# Side-chain preferences at a minibinder interface with a glyoxalase superfamily protein

The binder covers a patch of helix and loop on its target, a Glyoxalase/Bleomycin resistance/Dioxygenase superfamily protein. Charged side chains share this surface with glycines, a tyrosine and a proline.

Target sequence: MKIEHIGLWTKDLEGMRKFYENYFNAQASELYHNTKTGFHSYFLTFESGARLEIMYRQDITHRIVGGEILGFAHLAIALGNKEKVDALTKQLIEDGYECLSPSRTTGDGYYESVIADPEGNRIEITA

Starting design, an 83-residue minibinder: SNEERREAEAVADLYAELRDALEKAGFPNDIASYRPELAKRVRAGLEARGLPVTNKRFHRVKRRVMELLYAERDRRLAEKARQ

Backbone model:
Amino acid sequence: MKIEHIGLWTKDLEGMRKFYENYFNAQASELYHNTKTGFHSYFLTFESGARLEIMYRQDITHRIVGGEILGFAHLAIALGNKEKVDALTKQLIEDGYECLSPSRTTGDGYYESVIADPEGNRIEITA
Amino acid sequence: SNEERREAEAVADLYAELRDALEKAGFPNDIASYRPELAKRVRAGLEARGLPVTNKRFHRVKRRVMELLYAERDRRLAEKARQ
Repeated sequence: MKIEHIGLWTKDLEGMRKFYENYFNAQASELYHNTKTGFHSYFLTFESGARLEIMYRQDITHRIVGGEILGFAHLAIALGNKEKVDALTKQLIEDGYECLSPSRTTGDGYYESVIADPEGNRIEITA
Repeated sequence: SNEERREAEAVADLYAELRDALEKAGFPNDIASYRPELAKRVRAGLEARGLPVTNKRFHRVKRRVMELLYAERDRRLAEKARQ
């Protein structure tokens, strides 16, 4: 068995799609739109691994803000080497995204940075 | 505090400026795609108002401005749906 995808609610579906396409080379599916419920989604495919399903529905507007809470904490995306981690992290900072942790080697041996995506979700960018 | 009031005024002014700029571009639904330009304008706006551009203030102000811009987008989308 494998994780086939993870779902993420968004308020800016098209902006989030373009963010993952532009910075992480994601390939988006065609838009799914359920006209009865107002549900919209894209499946974002990366070079390998699980897909990311980004979702929108007008009534989904609440976000819990503040420190760490129980539940899913982050998405980790591997770029394959340290130079790519540094370059992308620098580009994201220059483009106004919040860097929550600069590029470093973690205690368990990964080289990574942590940024917030356009809607404040934590992304670990790892080698 | 006096600094909190100045920051709130900066948010209101920056929102109005950025809303008008997005209006000229047709007020796109995907506001996040404009983040690099919006970030530059927020940074410059804080500097022009004499507010230190710390990392914490920059992201707090940007977040509040973005919330207002998304609310405006949603109002425009709802209005179009009624036409």

In the starting complex, the binder's second helix and the loop before it lie across target Asp12, Glu14, Gly15 and Lys18, continuing over Pro118, Tyr97 and Asp95. The third helix runs from target Gly96 and Glu98 to Lys11 and Asp12. All structures and effects described here are computed predictions, assessed at the interface, and none is measured. Each candidate is compared with the parent, the best design up to that point.

## Around target Asp12 and the edge of the site

Asp30Tyr in the binder is expected to lower affinity for the target. The loop aspartate rests against target Glu14 and forms a salt bridge with Lys18. Tyrosine removes that charge, but the candidate cannot be placed reliably on the target, so its contacts are unknown.

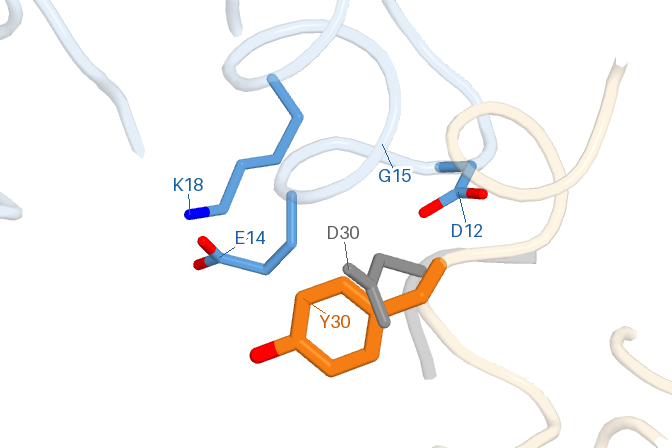
Asp30Tyr near target Glu14 and Lys18, with the old side chain in gray, the new one in orange and target residues in blue. Only one of the repeated predictions is pictured each time, with dashes for its possible hydrogen bonds; a bond that most other predictions lack is treated as absent in the text.

Following Leu77Arg, the complex is predicted to be less stable. Leu77, on the binder's third helix, has no persistent contact with the target, and the arginine variant has no dependable binding geometry. The contacts do not explain this loss.

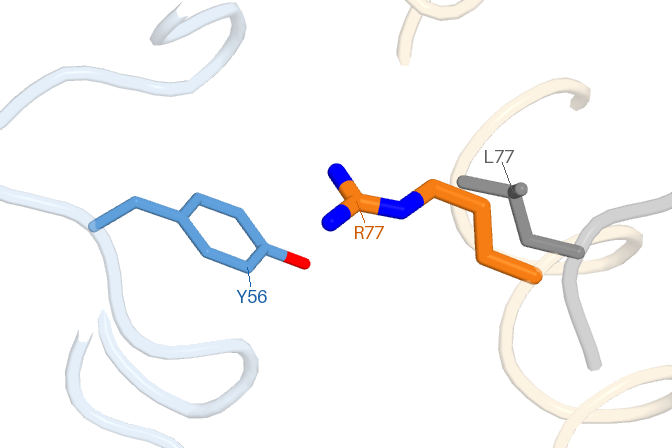
Leu77Arg, shown with target Tyr56.

Once Tyr70Phe is in the sequence, predicted affinity is lower. Tyr70, also on the third helix, lies against target Lys11 and Asp12 and hydrogen-bonds to the latter. Phenylalanine keeps the ring without its hydroxyl, which suggests that this bond matters, although the new complex is too uncertain to confirm it.

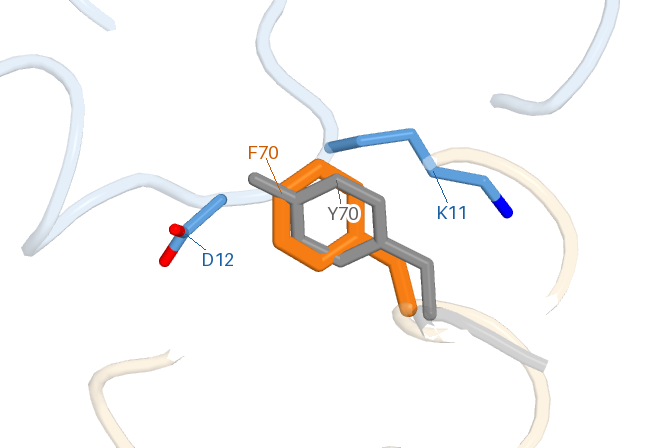
Tyr70Phe beside target Lys11 and Asp12.

With Ile31Asn, the modelled complex seems more loosely bound. Ile31 begins the binder's second helix and hydrogen-bonds through its backbone to target Asp12. No trustworthy arrangement emerges for asparagine, whose polar side chain may disturb the helix end that presents this bond. The starting design remains the parent.

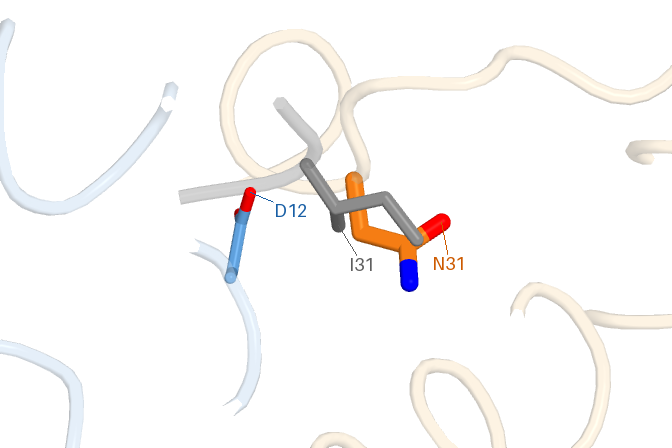
Ile31Asn beside target Asp12.

## The first helix and the face over target Tyr97 and Glu98

The edit Ala21Ile makes the binder's computed hold on the target much tighter. Neither residue at this first-helix position touches the target consistently. Elsewhere, binder Arg43 gains hydrogen bonds to the backbone of target Ile93 and Glu94, binder Arg35 meets target Gly96, and binder Arg63 loses its salt bridge to target Glu98. The larger hydrophobic residue may act indirectly, by adjusting how the binder's helices sit together. Ala21Ile is carried forward.

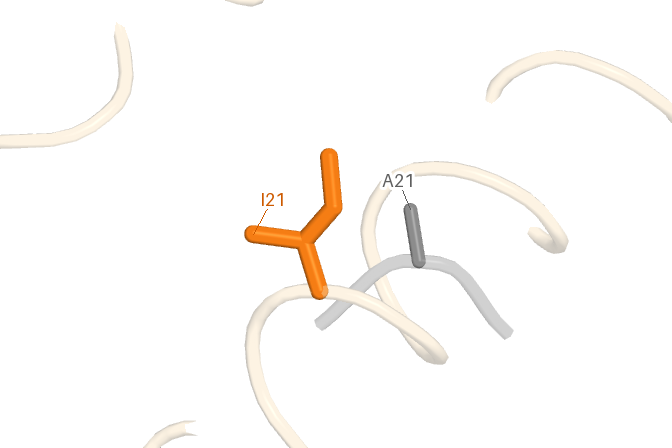
Ala21Ile, with no target residue close enough to be drawn.

Arg35Ile yields a binder predicted to grip the target far more firmly than the parent does. On the second helix, arginine lies against target Gly96 and Tyr97 and hydrogen-bonds to the backbone of Pro118. Isoleucine gives up that bond and nestles against Tyr97 and Pro118. Their rings plausibly suit a nonpolar neighbour better than a charged group that is costly to withdraw from water. The parent now carries Ala21Ile + Arg35Ile.

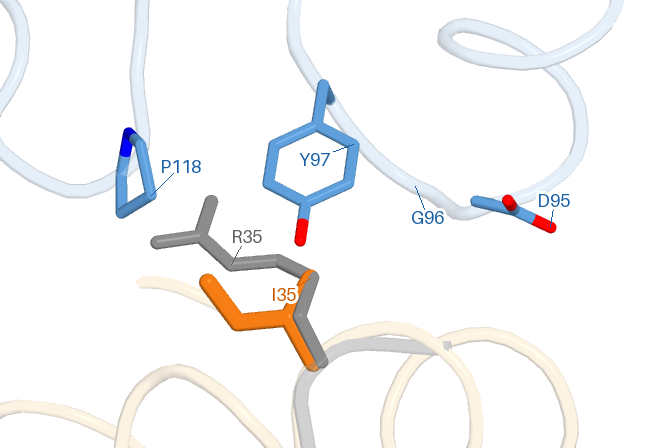
Arg35Ile among target Asp95, Gly96, Tyr97 and Pro118.

Arg63Tyr is expected to leave affinity intact. This third-helix arginine only grazes target Glu98 in the parent, whereas tyrosine leans on it and forms a hydrogen bond. Binder Arg43 meanwhile loses its bond to the backbone of target Glu94, possibly offsetting the gain. The edit is not retained.

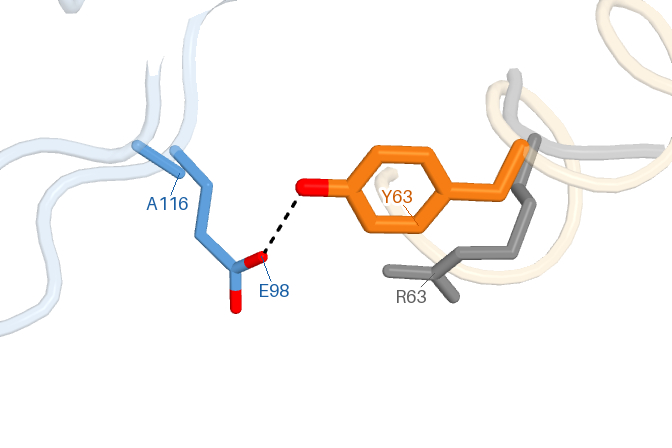
Arg63Tyr with target Glu98 and Ala116.

## The surface at target Gly15 and Asp12

Following Ala32Leu, the modelled complex is much less stable. Ala32, early in the binder's second helix, sits on target Gly15 and Pro118 while its backbone bonds to Asp12. Leucine preserves these contacts and also presses against target Asp12 and Met16. The extra contact probably reflects crowding, since a glycine surface allows a close approach that leaves little room for bulk.

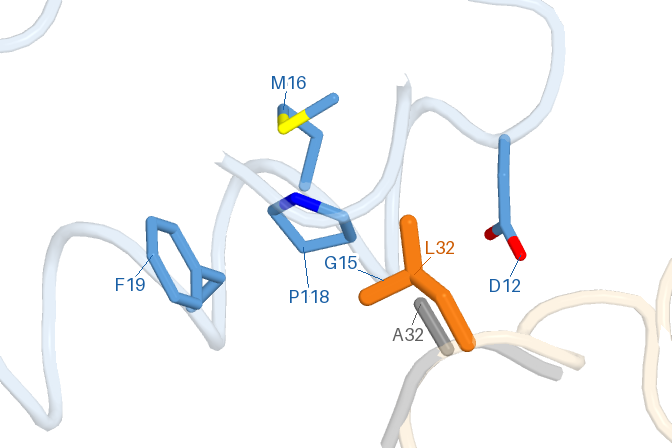
Ala32Leu among target Asp12, Gly15, Met16 and Pro118.

Once Tyr70Ala is introduced, affinity is expected to be lower. Alanine loses both the ring's contact with target Lys11 and Asp12 and the hydrogen bond to Asp12. Binder Arg73 trades its bond to the Lys11 backbone for a salt bridge with Asp12, which apparently does not compensate.

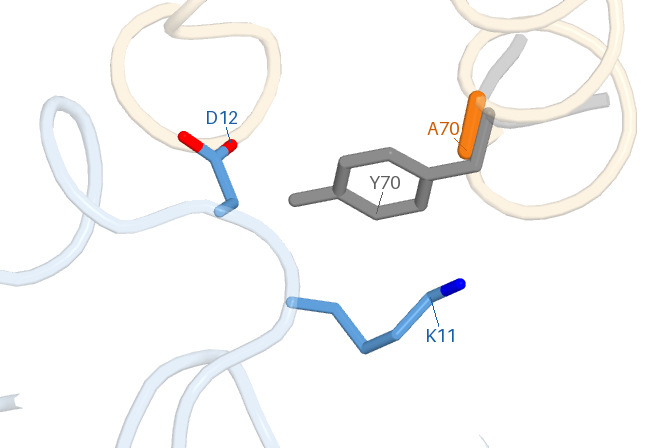
Tyr70Ala beside target Lys11 and Asp12.

## The flanks at target Glu98 and Lys18

With His59Gln, the predicted complex seems about as tightly bound. Both residues reach from the third helix to target Glu98, and glutamine adds a hydrogen bond to the backbone of Gly96. Such a bond may do little more than replace one to water. The parent keeps histidine.

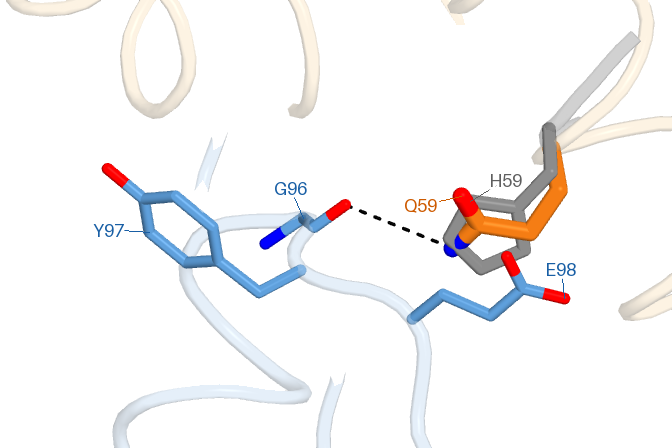
His59Gln near target Gly96, Tyr97 and Glu98.

The edit Ser33Tyr leaves the computed hold neither tighter nor looser. On the second helix, serine only brushes target Gly15 and Lys18, while tyrosine lies against Lys18. There seems to be room for a ring here but little reward, and serine stays.

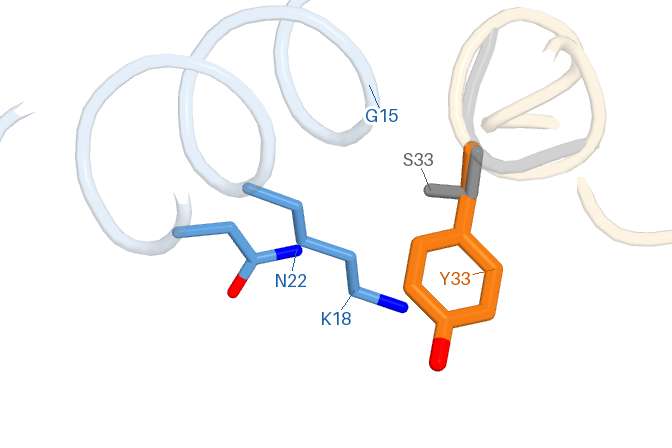
Ser33Tyr near target Gly15, Lys18 and Asn22.

Arg63Lys yields a binder expected to grip about as firmly as the parent. Arginine's marginal contact with target Glu98 disappears, and lysine finds no lasting partner. Together with the tyrosine result, this suggests that position 63 contributes little in this parent, which is unchanged.

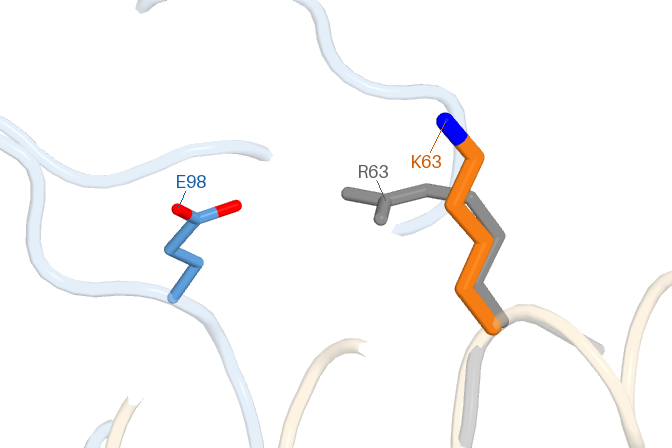
Arg63Lys near target Glu98.

## The second helix, from target Asp12 to Pro118

Ile31Val is expected to leave affinity intact. The backbone hydrogen bond to target Asp12 persists. Valine, unlike asparagine, shares isoleucine's branched, nonpolar character and may therefore support the same local structure. Isoleucine is retained.

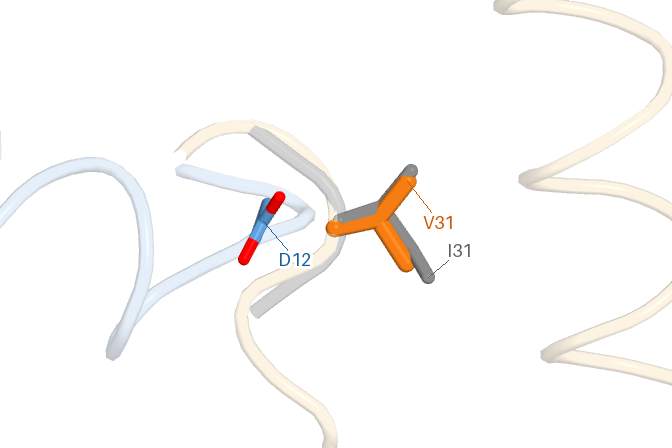
Ile31Val beside target Asp12.

Following Ile35Pro, the complex is predicted to be far less stable. Proline still touches target Tyr97 but loses Pro118, and binder Arg43 releases the backbone of target Ile93 and Glu94. Proline restricts the backbone and lacks an amide hydrogen, so distortion of the second helix is a likely cause.

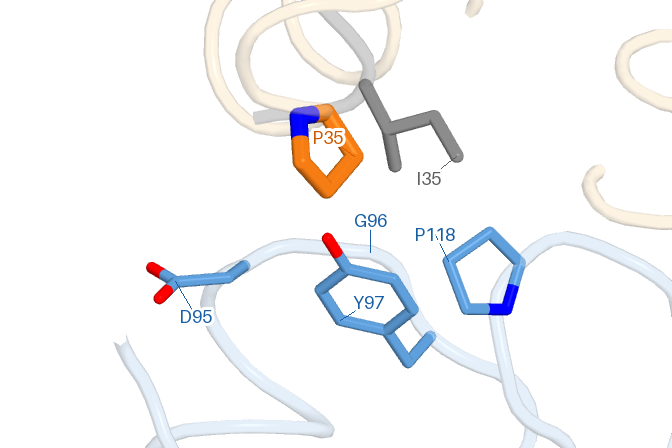
Ile35Pro among target Asp95, Gly96, Tyr97 and Pro118.

Once Ile35Met is in the sequence, computed affinity is essentially unchanged. Methionine contacts target Gly96 and Tyr97, where isoleucine contacts Tyr97 and Pro118. Touching Pro118 from this position thus appears dispensable, provided the residue is hydrophobic and compatible with the helix. The parent keeps isoleucine.

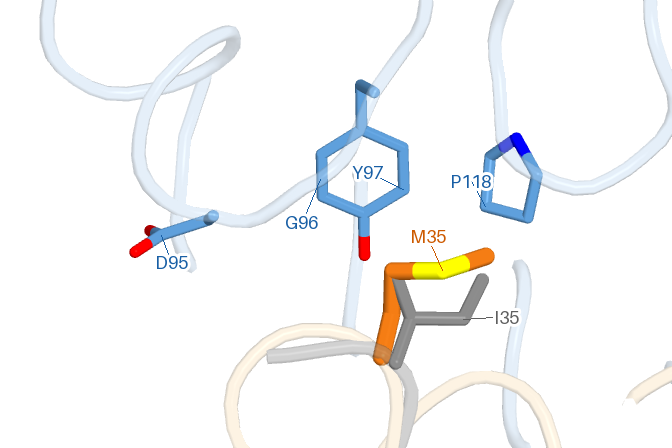
Ile35Met among target Asp95, Gly96, Tyr97 and Pro118.

With Ala32His, the modelled complex seems more loosely bound. Histidine retains alanine's contacts, extends against target Asp12, Met16 and Glu119, and hydrogen-bonds to Glu119. As with leucine, the cost of fitting a large side chain seems to outweigh the new interactions.

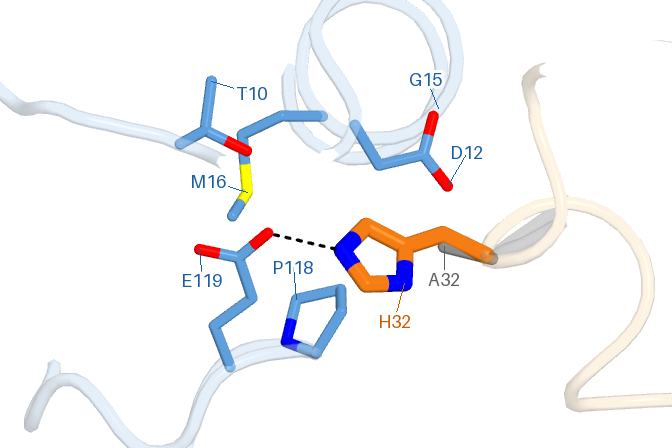
Ala32His among target Asp12, Gly15, Met16, Pro118 and Glu119.

## The charged residues from target Lys11 to Lys18

The edit Tyr70Glu loosens the binder's predicted hold. Glutamate only skims target Lys11 and loses tyrosine's contact and hydrogen bond with Asp12, whose negative charge it shares. Binder Arg73 gains a salt bridge to Asp12, as in the alanine variant, again apparently without making up for the tyrosine.

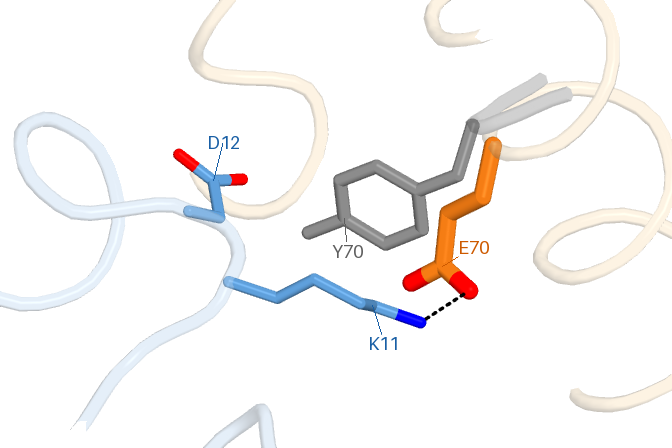
Tyr70Glu beside target Lys11 and Asp12.

Asp30Tyr, now made on the Ala21Ile + Arg35Ile parent, yields a binder predicted to grip about as firmly. Tyrosine forfeits the salt bridge but stays against target Glu14 and Lys18. Binder Asn29 gains contact with Glu14, while binder Arg43 loses its bonds to target Ile93 and Glu94. The same edit is unfavorable in the starting design, so its effect appears to depend on the rest of the binder. It is not carried forward.

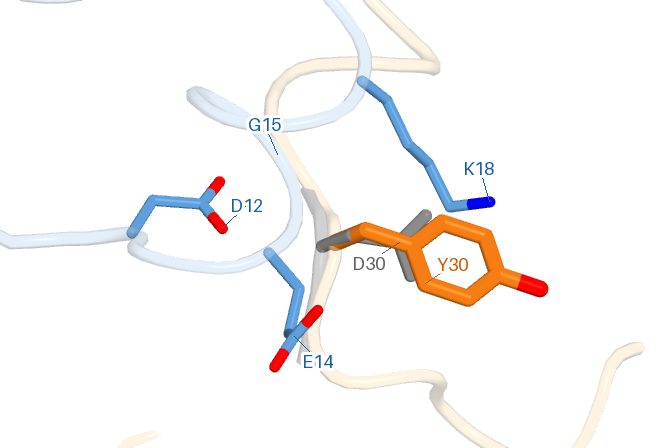
Asp30Tyr near target Asp12, Glu14, Gly15 and Lys18.

Asp30Leu is expected to lower affinity for the target. Leucine keeps the contact with target Glu14 but leaves Lys18 altogether. Since aspartate and tyrosine both engage that lysine in this parent, some contact with it seems to matter, whether ionic or not.

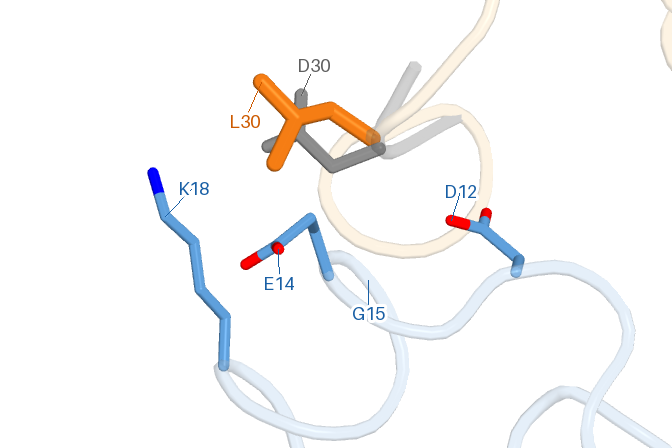
Asp30Leu near target Asp12, Glu14, Gly15 and Lys18.

## The interface as a whole

The best design is Ala21Ile + Arg35Ile. Its interface is modelled with confidence, and it is predicted to bind far better than the starting design.

Final sequence: SNEERREAEAVADLYAELRDILEKAGFPNDIASYIPELAKRVRAGLEARGLPVTNKRFHRVKRRVMELLYAERDRRLAEKARQ

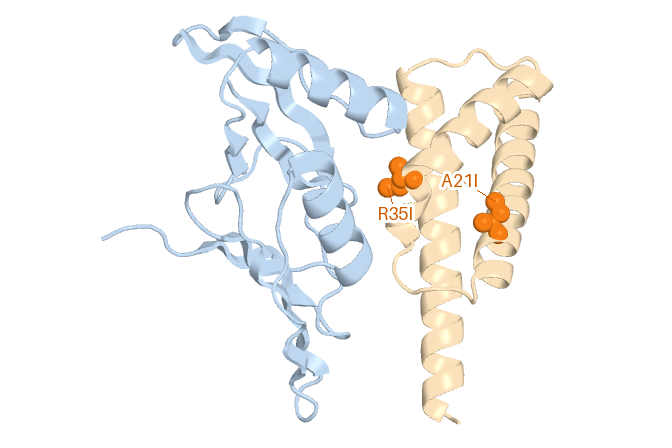
The final complex, with the target in pale blue, the binder in pale orange and the side chains introduced by Ala21Ile + Arg35Ile as orange spheres.

The predictions favor a binder whose second helix lies close to the target, with the backbone of binder residues 31 and 32 bonded to target Asp12. Position 31 suits isoleucine or valine, and position 32 a small alanine over target Gly15 and Pro118. Position 35 prefers a hydrophobic isoleucine or methionine against target Tyr97. Away from the contact surface, isoleucine at binder position 21 is strongly favored over alanine, probably through an indirect effect.

Among the polar contacts, the predictions favor keeping binder Tyr70 against target Lys11 and Asp12, and a residue at binder position 30 that reaches target Lys18. Binder positions 33, 59 and 63 tolerate the replacements tried, but added contacts there bring no clear computed gain. The binder edits to avoid are bulk at 32, proline or a return to arginine at 35, loss of the tyrosine at 70 and leucine at 30, along with asparagine at 31 and arginine at 77, both examined only in the starting design.